# Nanobody mutations against a PepSY domain-containing protein

The target is a PepSY domain-containing protein from Fructilactobacillus florum.

Target sequence: MRSKKFIIPTLLSLAGTTALVYLKKRQQAHENAIKAALLPTIKTVFNNQEINGYWIDFENQRGLEYEGGVKVTDRTSGVQEAYTFLFNPTTKEIYHIKPVTTV

Starting nanobody, numbered sequentially: QVQLVESGGGLVQSGDSLRLSCTASGRSISRAMLGWYRQAPGKRRELVADIDSSGDAFYADSVKGRFTISRDNTKDTVYLQMNSLKPEDTAVYYCNAVEFSRGLEYWGKGTQVTVSS

Backbone model:
Amino acid sequence: MRSKKFIIPTLLSLAGTTALVYLKKRQQAHENAIKAALLPTIKTVFNNQEINGYWIDFENQRGLEYEGGVKVTDRTSGVQEAYTFLFNPTTKEIYHIKPVTTV
Amino acid sequence: QVQLVESGGGLVQSGDSLRLSCTASGRSISRAMLGWYRQAPGKRRELVADIDSSGDAFYADSVKGRFTISRDNTKDTVYLQMNSLKPEDTAVYYCNAVEFSRGLEYWGKGTQVTVSS
Repeated sequence: MRSKKFIIPTLLSLAGTTALVYLKKRQQAHENAIKAALLPTIKTVFNNQEINGYWIDFENQRGLEYEGGVKVTDRTSGVQEAYTFLFNPTTKEIYHIKPVTTV
Repeated sequence: QVQLVESGGGLVQSGDSLRLSCTASGRSISRAMLGWYRQAPGKRRELVADIDSSGDAFYADSVKGRFTISRDNTKDTVYLQMNSLKPEDTAVYYCNAVEFSRGLEYWGKGTQVTVSS
């Protein structure tokens, strides 16, 4: 009987869609929290500079750490720089800070 | 490598609008932070606007409310919509891309925008 087959795929599809939306929202909230936790650390490390933007690579986590980056402008000289780093969201520390290479 | 090419500059009158485009070739820039900078004669290059891979934008105070940065990742293109242009907006406008995952930064060659009174 095709009606049972259609009902089962429809119910599984709806339940799967609802679960996927819920999991996506949980993951987004988790990522937002990690990104928010990084900002105070960036402001402390780059305290003489304006933060023009920052980034975390949520798709390529390296153990307990995330790759990240920041664009800054020196408030005194106006010089613009971009850096990469590793961020540990548990300790809230960044390290391995390196300037990007201009190609 | 990535090459950035700006277009859309020109000579306009005060109060006019222009839309700049910058298209990347070589590699997708969908994960890059993209930006527009400008340099007027005798001045250092200054940030106009940045946009991250999620679409969150930052603007210089001098352009807030008048300029809008946006991106279309399917076309590897970043845009700058410039409204209510003023003579002080006259500059060469440069496209910038930062691939943080690669530690690389790229600059376009620039496009001239001239705003007459």

All structures and outcomes here reflect a prediction model's judgment of the interface, with nothing measured in a laboratory.

## CDR1 and CDR3

Step 1. What do R31N in CDR1 and S101R in CDR3 do to the starting nanobody?

Result: The pair ranks better and becomes the parent sequence. Asn31 gives up the old arginine's salt bridge to target Asp57. Where Ser101 only grazed the target, Arg101 lies against its Trp55 and pairs with Asp57 and Glu59. The positive charge seems better placed in CDR3, though neither mutation is tested alone.

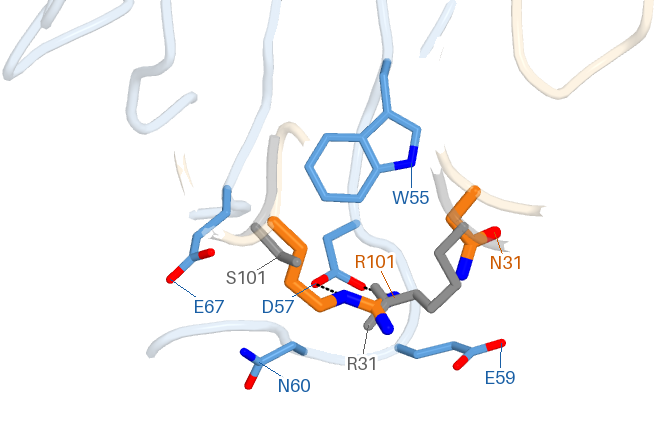
R31N and S101R near target Trp55, Asp57 and Glu59, with old side chains gray, new ones orange and target residues blue. Each close-up shows one of several predicted models, with close polar atoms joined by dashes; the discussion ignores those that don't recur across predictions.

Step 2. How does M33I in CDR1 fare with Y106F in CDR3?

Result: It ranks far worse. In the parent sequence, Met33 rests on target Asn52, Gly53 and Lys71, and Tyr106 on target Val103. The variant has no reliable pose, so the effects of a branched side chain and a missing hydroxyl cannot be separated.

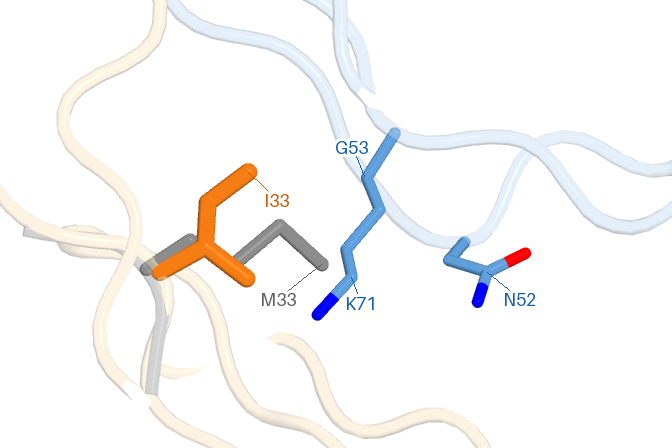
M33I overlaid on the earlier pose, beside target Asn52, Gly53 and Lys71.

Step 3. What happens with N31F in CDR1 and F100G in CDR3?

Result: The variant scores far below the parent sequence. Phe31 loses even the asparagine's light touch on target Trp55. Glycine removes the ring that covered target Trp55, Gly69 and Val70, and binder Arg101 leaves Trp55 too. Uncovering this nonpolar patch is the likely cost.

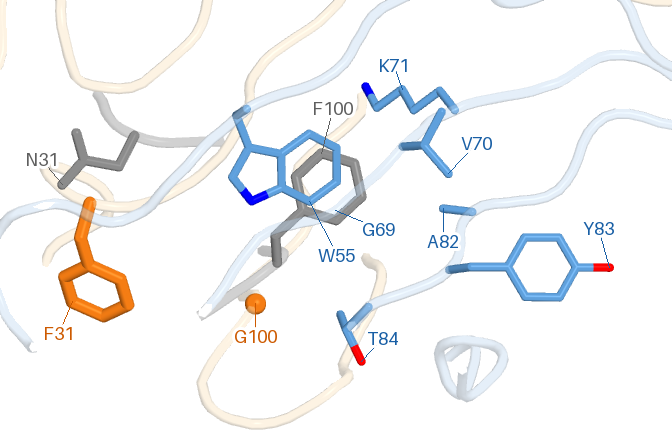
N31F and F100G, with target Trp55, Gly69 and Val70.

Step 4. What about F58M in CDR2 with L104F in CDR3?

Result: Both are predicted to be tolerated, with little change, and the parent sequence stays. Phe58 lay against target Glu50 and Asn52, whereas methionine only brushes that area. Phe104 keeps the leucine's contact with target Val103 and adds Thr101, without evident benefit.

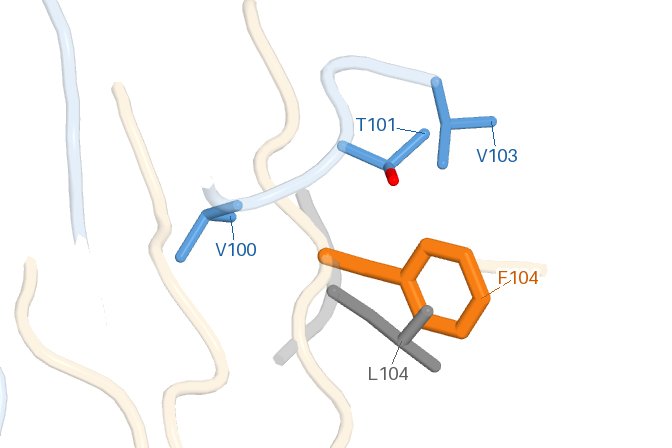
L104F beside target Val100, Thr101 and Val103.

Step 5. How do N31R in CDR1 and F100I in CDR3 compare?

Result: They underperform badly in silico. Arg31 forms salt bridges to target Asp57 and Glu59 that asparagine could not. Ile100 still meets target Trp55 but leaves Gly69 and Val70. The added charge pairs apparently cannot replace the fit of a flat ring.

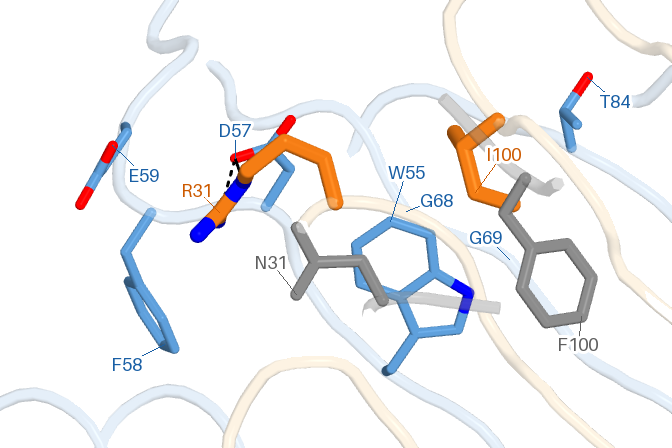
N31R and F100I, with target Trp55, Asp57, Glu59 and Gly69.

Step 6. What follows from R101I and Y106P, both in CDR3?

Result: The pair is expected to reduce affinity sharply. The pose shifts, position 101 loses target Trp55, Asp57 and Glu59, and position 106 loses target Val103. Isoleucine cannot pair with acids, and proline may distort the neighboring backbone. Either could be responsible.

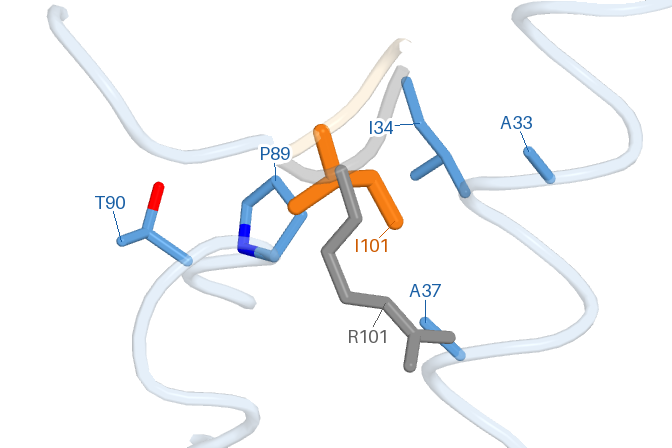
R101I with the old binder overlaid on the new pose, showing target Ala33, Ile34, Pro89 and Thr90.

## CDR2 and CDR3

Step 7. What is the effect of S54D and F58I, both in CDR2?

Result: The variant ranks about the same and is not kept. Asp54 turns the serine's faint contact with target Lys35 into a salt bridge, while Ile58 holds target Asn52 but loses Glu50. The changes may offset each other, or both may matter little.

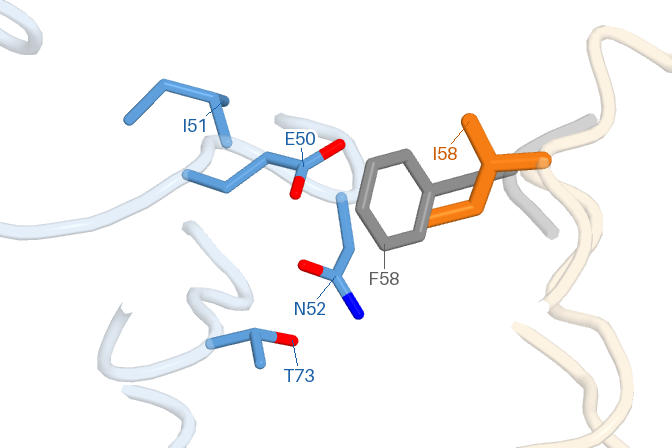
F58I beside target Glu50, Ile51 and Asn52.

Step 8. How does D52E in CDR2 do with F100G in CDR3?

Result: It ranks far worse, and the model cannot place it reliably. Binder Asp52 only skimmed target Tyr54, whereas Phe100 covered target Trp55, Gly69 and Val70. As in step 3, the missing ring is the stronger suspect.

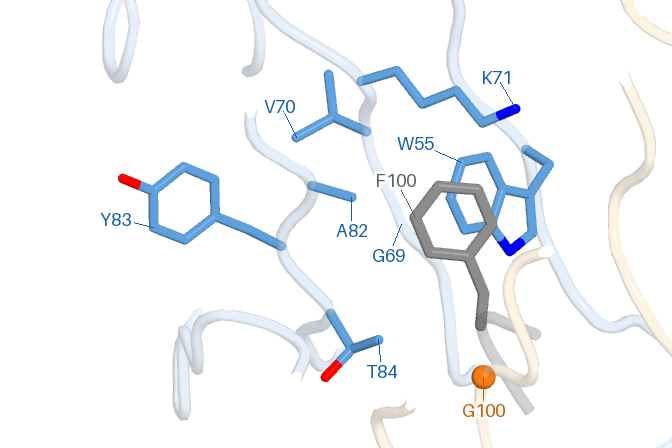
F100G, with target Trp55, Gly69 and Val70.

Step 9. What do F100W and L104D do within CDR3?

Result: The combination is predicted to be very damaging. Trp100 keeps the phenylalanine's partners and also reaches target Ala82, Thr84 and Val100, while Asp104 stays on target Val103. These contacts do not explain the drop. A charge against valine may be costly, or the larger ring may fit poorly.

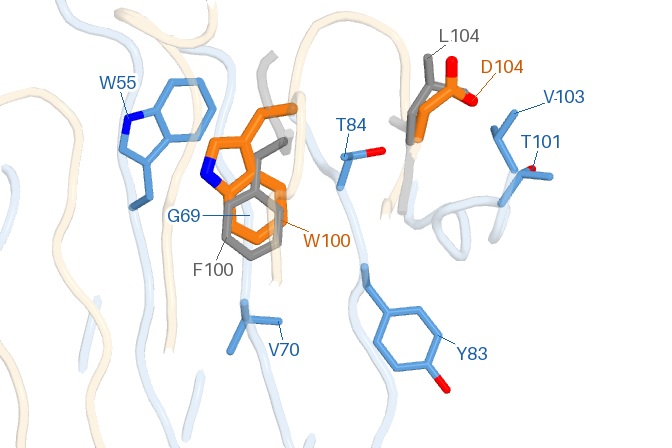
F100W and L104D, with target Trp55, Val70, Thr84 and Val103.

Step 10. What about F58I in CDR2 with E99D in CDR3?

Result: It scores level with the parent sequence, which is retained. Ile58 only grazes target Asn52 and Gly53, and neither acid at binder position 99 makes lasting contact. Close packing at 58 looks dispensable.

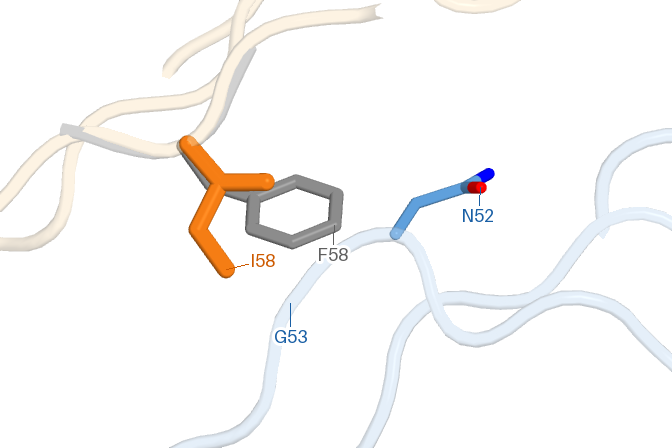
F58I with the old binder overlaid on the new pose, near target Asn52 and Gly53.

## The loops and the target's strands

Step 11. How do M33N in CDR1 and E105M in CDR3 fare?

Result: They outperform the parent sequence in silico and are carried forward. Met105 keeps the backbone hydrogen bonds to target Thr101 and Val103, trading the glutamate's hydrogen bond to Thr102 for packing on Thr102 and Glu81. Removing a negative charge near Glu81 plausibly helps. Asn33 touches the target more lightly than methionine did, and framework Tyr37 switches its hydrogen bond from target Lys71 to Asn52. Either mutation could contribute.

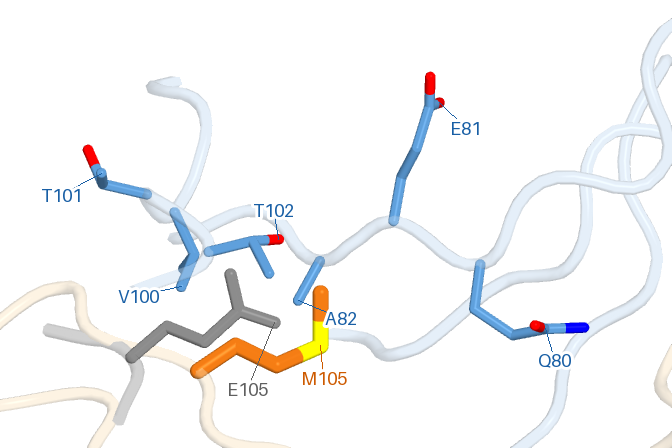
E105M beside target Glu81, Thr101 and Thr102.

Step 12. What happens with D50N and F58T in CDR2?

Result: The ranking hardly moves, and the parent sequence stands. Asn50 replaces the aspartate's salt bridge to target Lys71 with a hydrogen bond, suggesting that a neutral polar partner suffices. Thr58 retains only a trace of the phenylalanine's contact with target Ile51, Asn52 and Gly53.

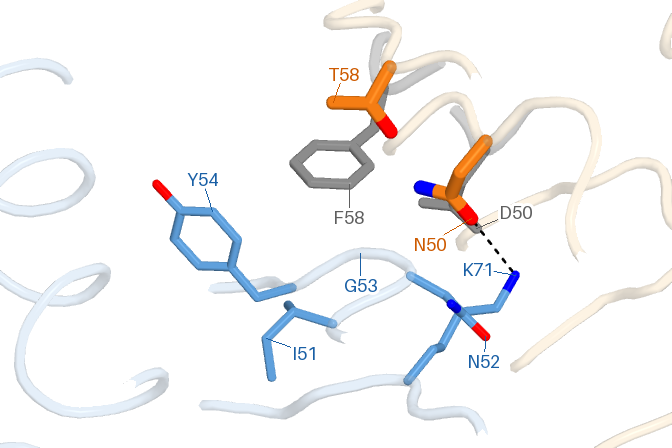
D50N and F58T, with target Asn52, Gly53 and Lys71.

Step 13. How does F58L in CDR2 do with V98Q in CDR3?

Result: It scores far below the parent sequence. Leu58 loosens contact with target Asn52 and Gly53, as tolerated replacements also do, so suspicion falls on Gln98. Valine sat against target Lys71 and Ala82. The longer, polar glutamine leaves Lys71 for Trp55 and Val100, and binder Phe100 loses target Gly69.

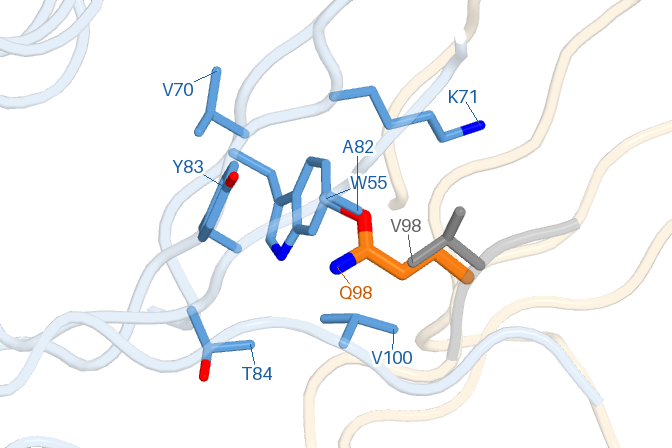
V98Q among target Trp55, Lys71, Ala82 and Val100.

Step 14. What do D52Y in CDR2 and F100Q in CDR3 bring?

Result: The variant ranks worse. Tyr52 exchanges a salt bridge with target Lys35 for packing on Tyr54 and Trp55 and a hydrogen bond to the Tyr54 backbone. Gln100 hydrogen-bonds to target Trp55 but loses Gly69, Val70 and Val100. The new bonds seem not to repay these losses.

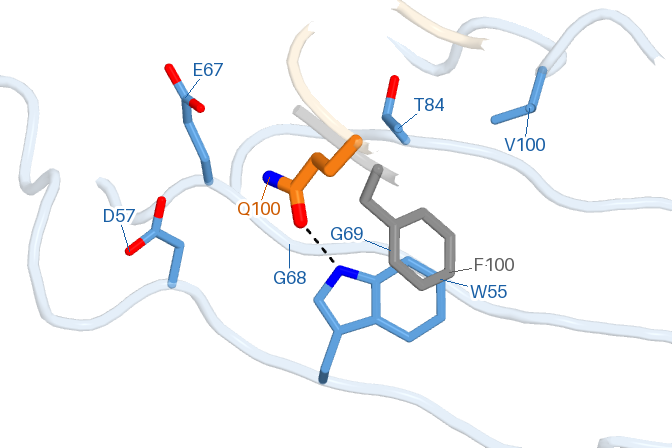
F100Q near target Trp55, Gly69, Thr84 and Val100.

Step 15. What about G35W in CDR1 with V98E in CDR3?

Result: The pair is predicted to be severely damaging, with no dependable pose. Gly35 and Val98 both sat by target Lys71. Tryptophan may crowd that space, and glutamate may bury a charge where valine met target Ala82.

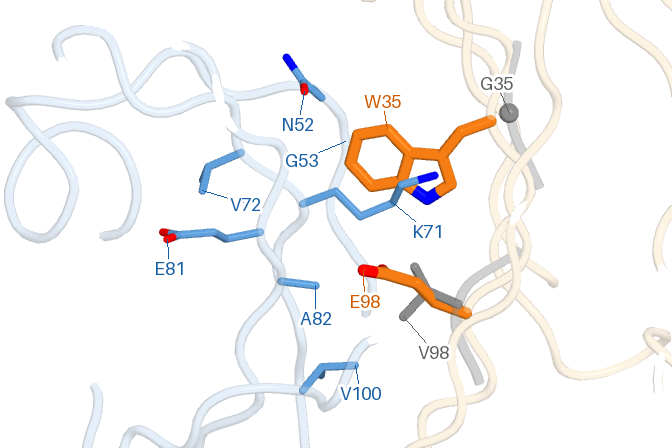
G35W and V98E overlaid on the earlier pose, near target Lys71 and Ala82.

Step 16. What happens when R101S and M105E restore the starting residues in CDR3?

Result: The variant ranks far worse and cannot be placed with confidence. It gives up the Arg101 contacts with target Trp55 and Asp57 and the Met105 packing on target Glu81 and Thr102. At least one of these binder residues evidently matters, given asparagines at 31 and 33.

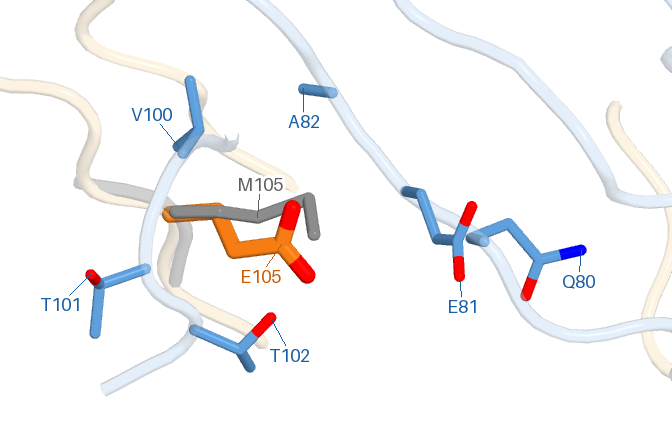
M105E overlaid on the earlier pose, beside target Glu81 and Thr102.

Step 17. How do F58Y in CDR2 and F100S in CDR3 compare?

Result: They underperform heavily in silico, leaving the pose uncertain. Tyrosine only adds a hydroxyl to the ring that lay by target Asn52. Serine is probably the larger problem, being too small and polar to cover target Trp55 and Val70 as Phe100 did.

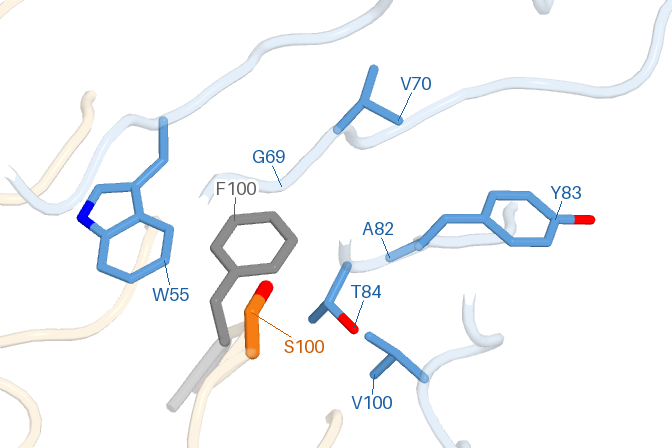
F100S overlaid on the earlier pose, with target Trp55, Gly69 and Val70.

Step 18. What is the effect of S30R in CDR1 with F58I in CDR2?

Result: The prediction is essentially unchanged, and neither mutation is kept. Like serine, Arg30 finds no lasting partner, and Ile58 again makes lighter contact than phenylalanine with target Asn52 and Gly53.

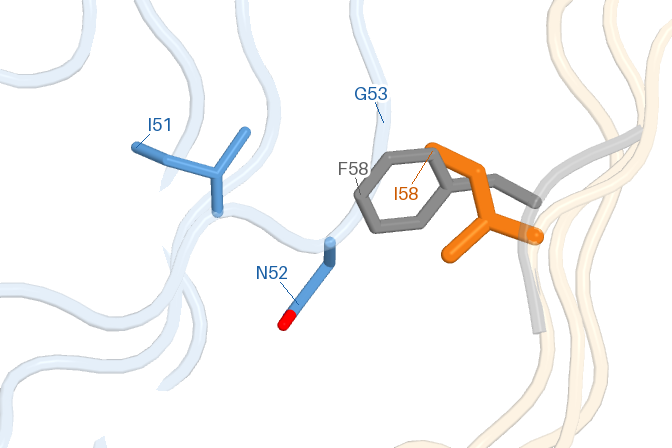
F58I beside target Ile51, Asn52 and Gly53.

## The interface as a whole

The best design comes from step 11 and carries R31N, M33N, S101R and E105M. It ranks above the starting nanobody and has a confidently predicted interface.

Final sequence: QVQLVESGGGLVQSGDSLRLSCTASGRSISNANLGWYRQAPGKRRELVADIDSSGDAFYADSVKGRFTISRDNTKDTVYLQMNSLKPEDTAVYYCNAVEFRRGLMYWGKGTQVTVSS

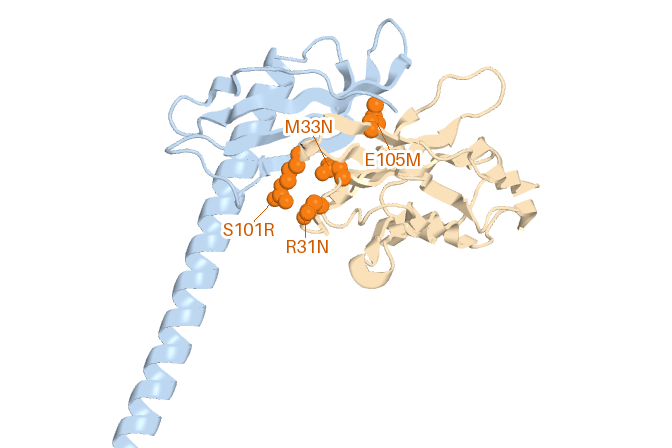
The final complex, with the target pale blue, the binder pale orange and the mutated side chains as orange spheres.

The predictions favor phenylalanine at binder position 100, covering target Trp55, Gly69 and Val70. Every variant that replaces it ranks lower, although each carries a second mutation. Beside it they favor a small nonpolar Val98 against target Lys71 and Ala82, Arg101 reaching target Asp57, and an uncharged Met105 by target Glu81, with the backbone bonds to Thr101 and Val103 intact.

Binder Asp50 and Asn96 give target Lys71 polar partners, Asp52 and Asp56 pair with target Lys35, and framework Tyr37, Arg44 and Arg45 add hydrogen bonds. Position 58 accepts methionine, isoleucine or threonine. On the evidence of these paired mutations, the predictions argue against bulk at 35, long polar side chains at 98, removing the charge at 101, an acid at 104 and proline at 106.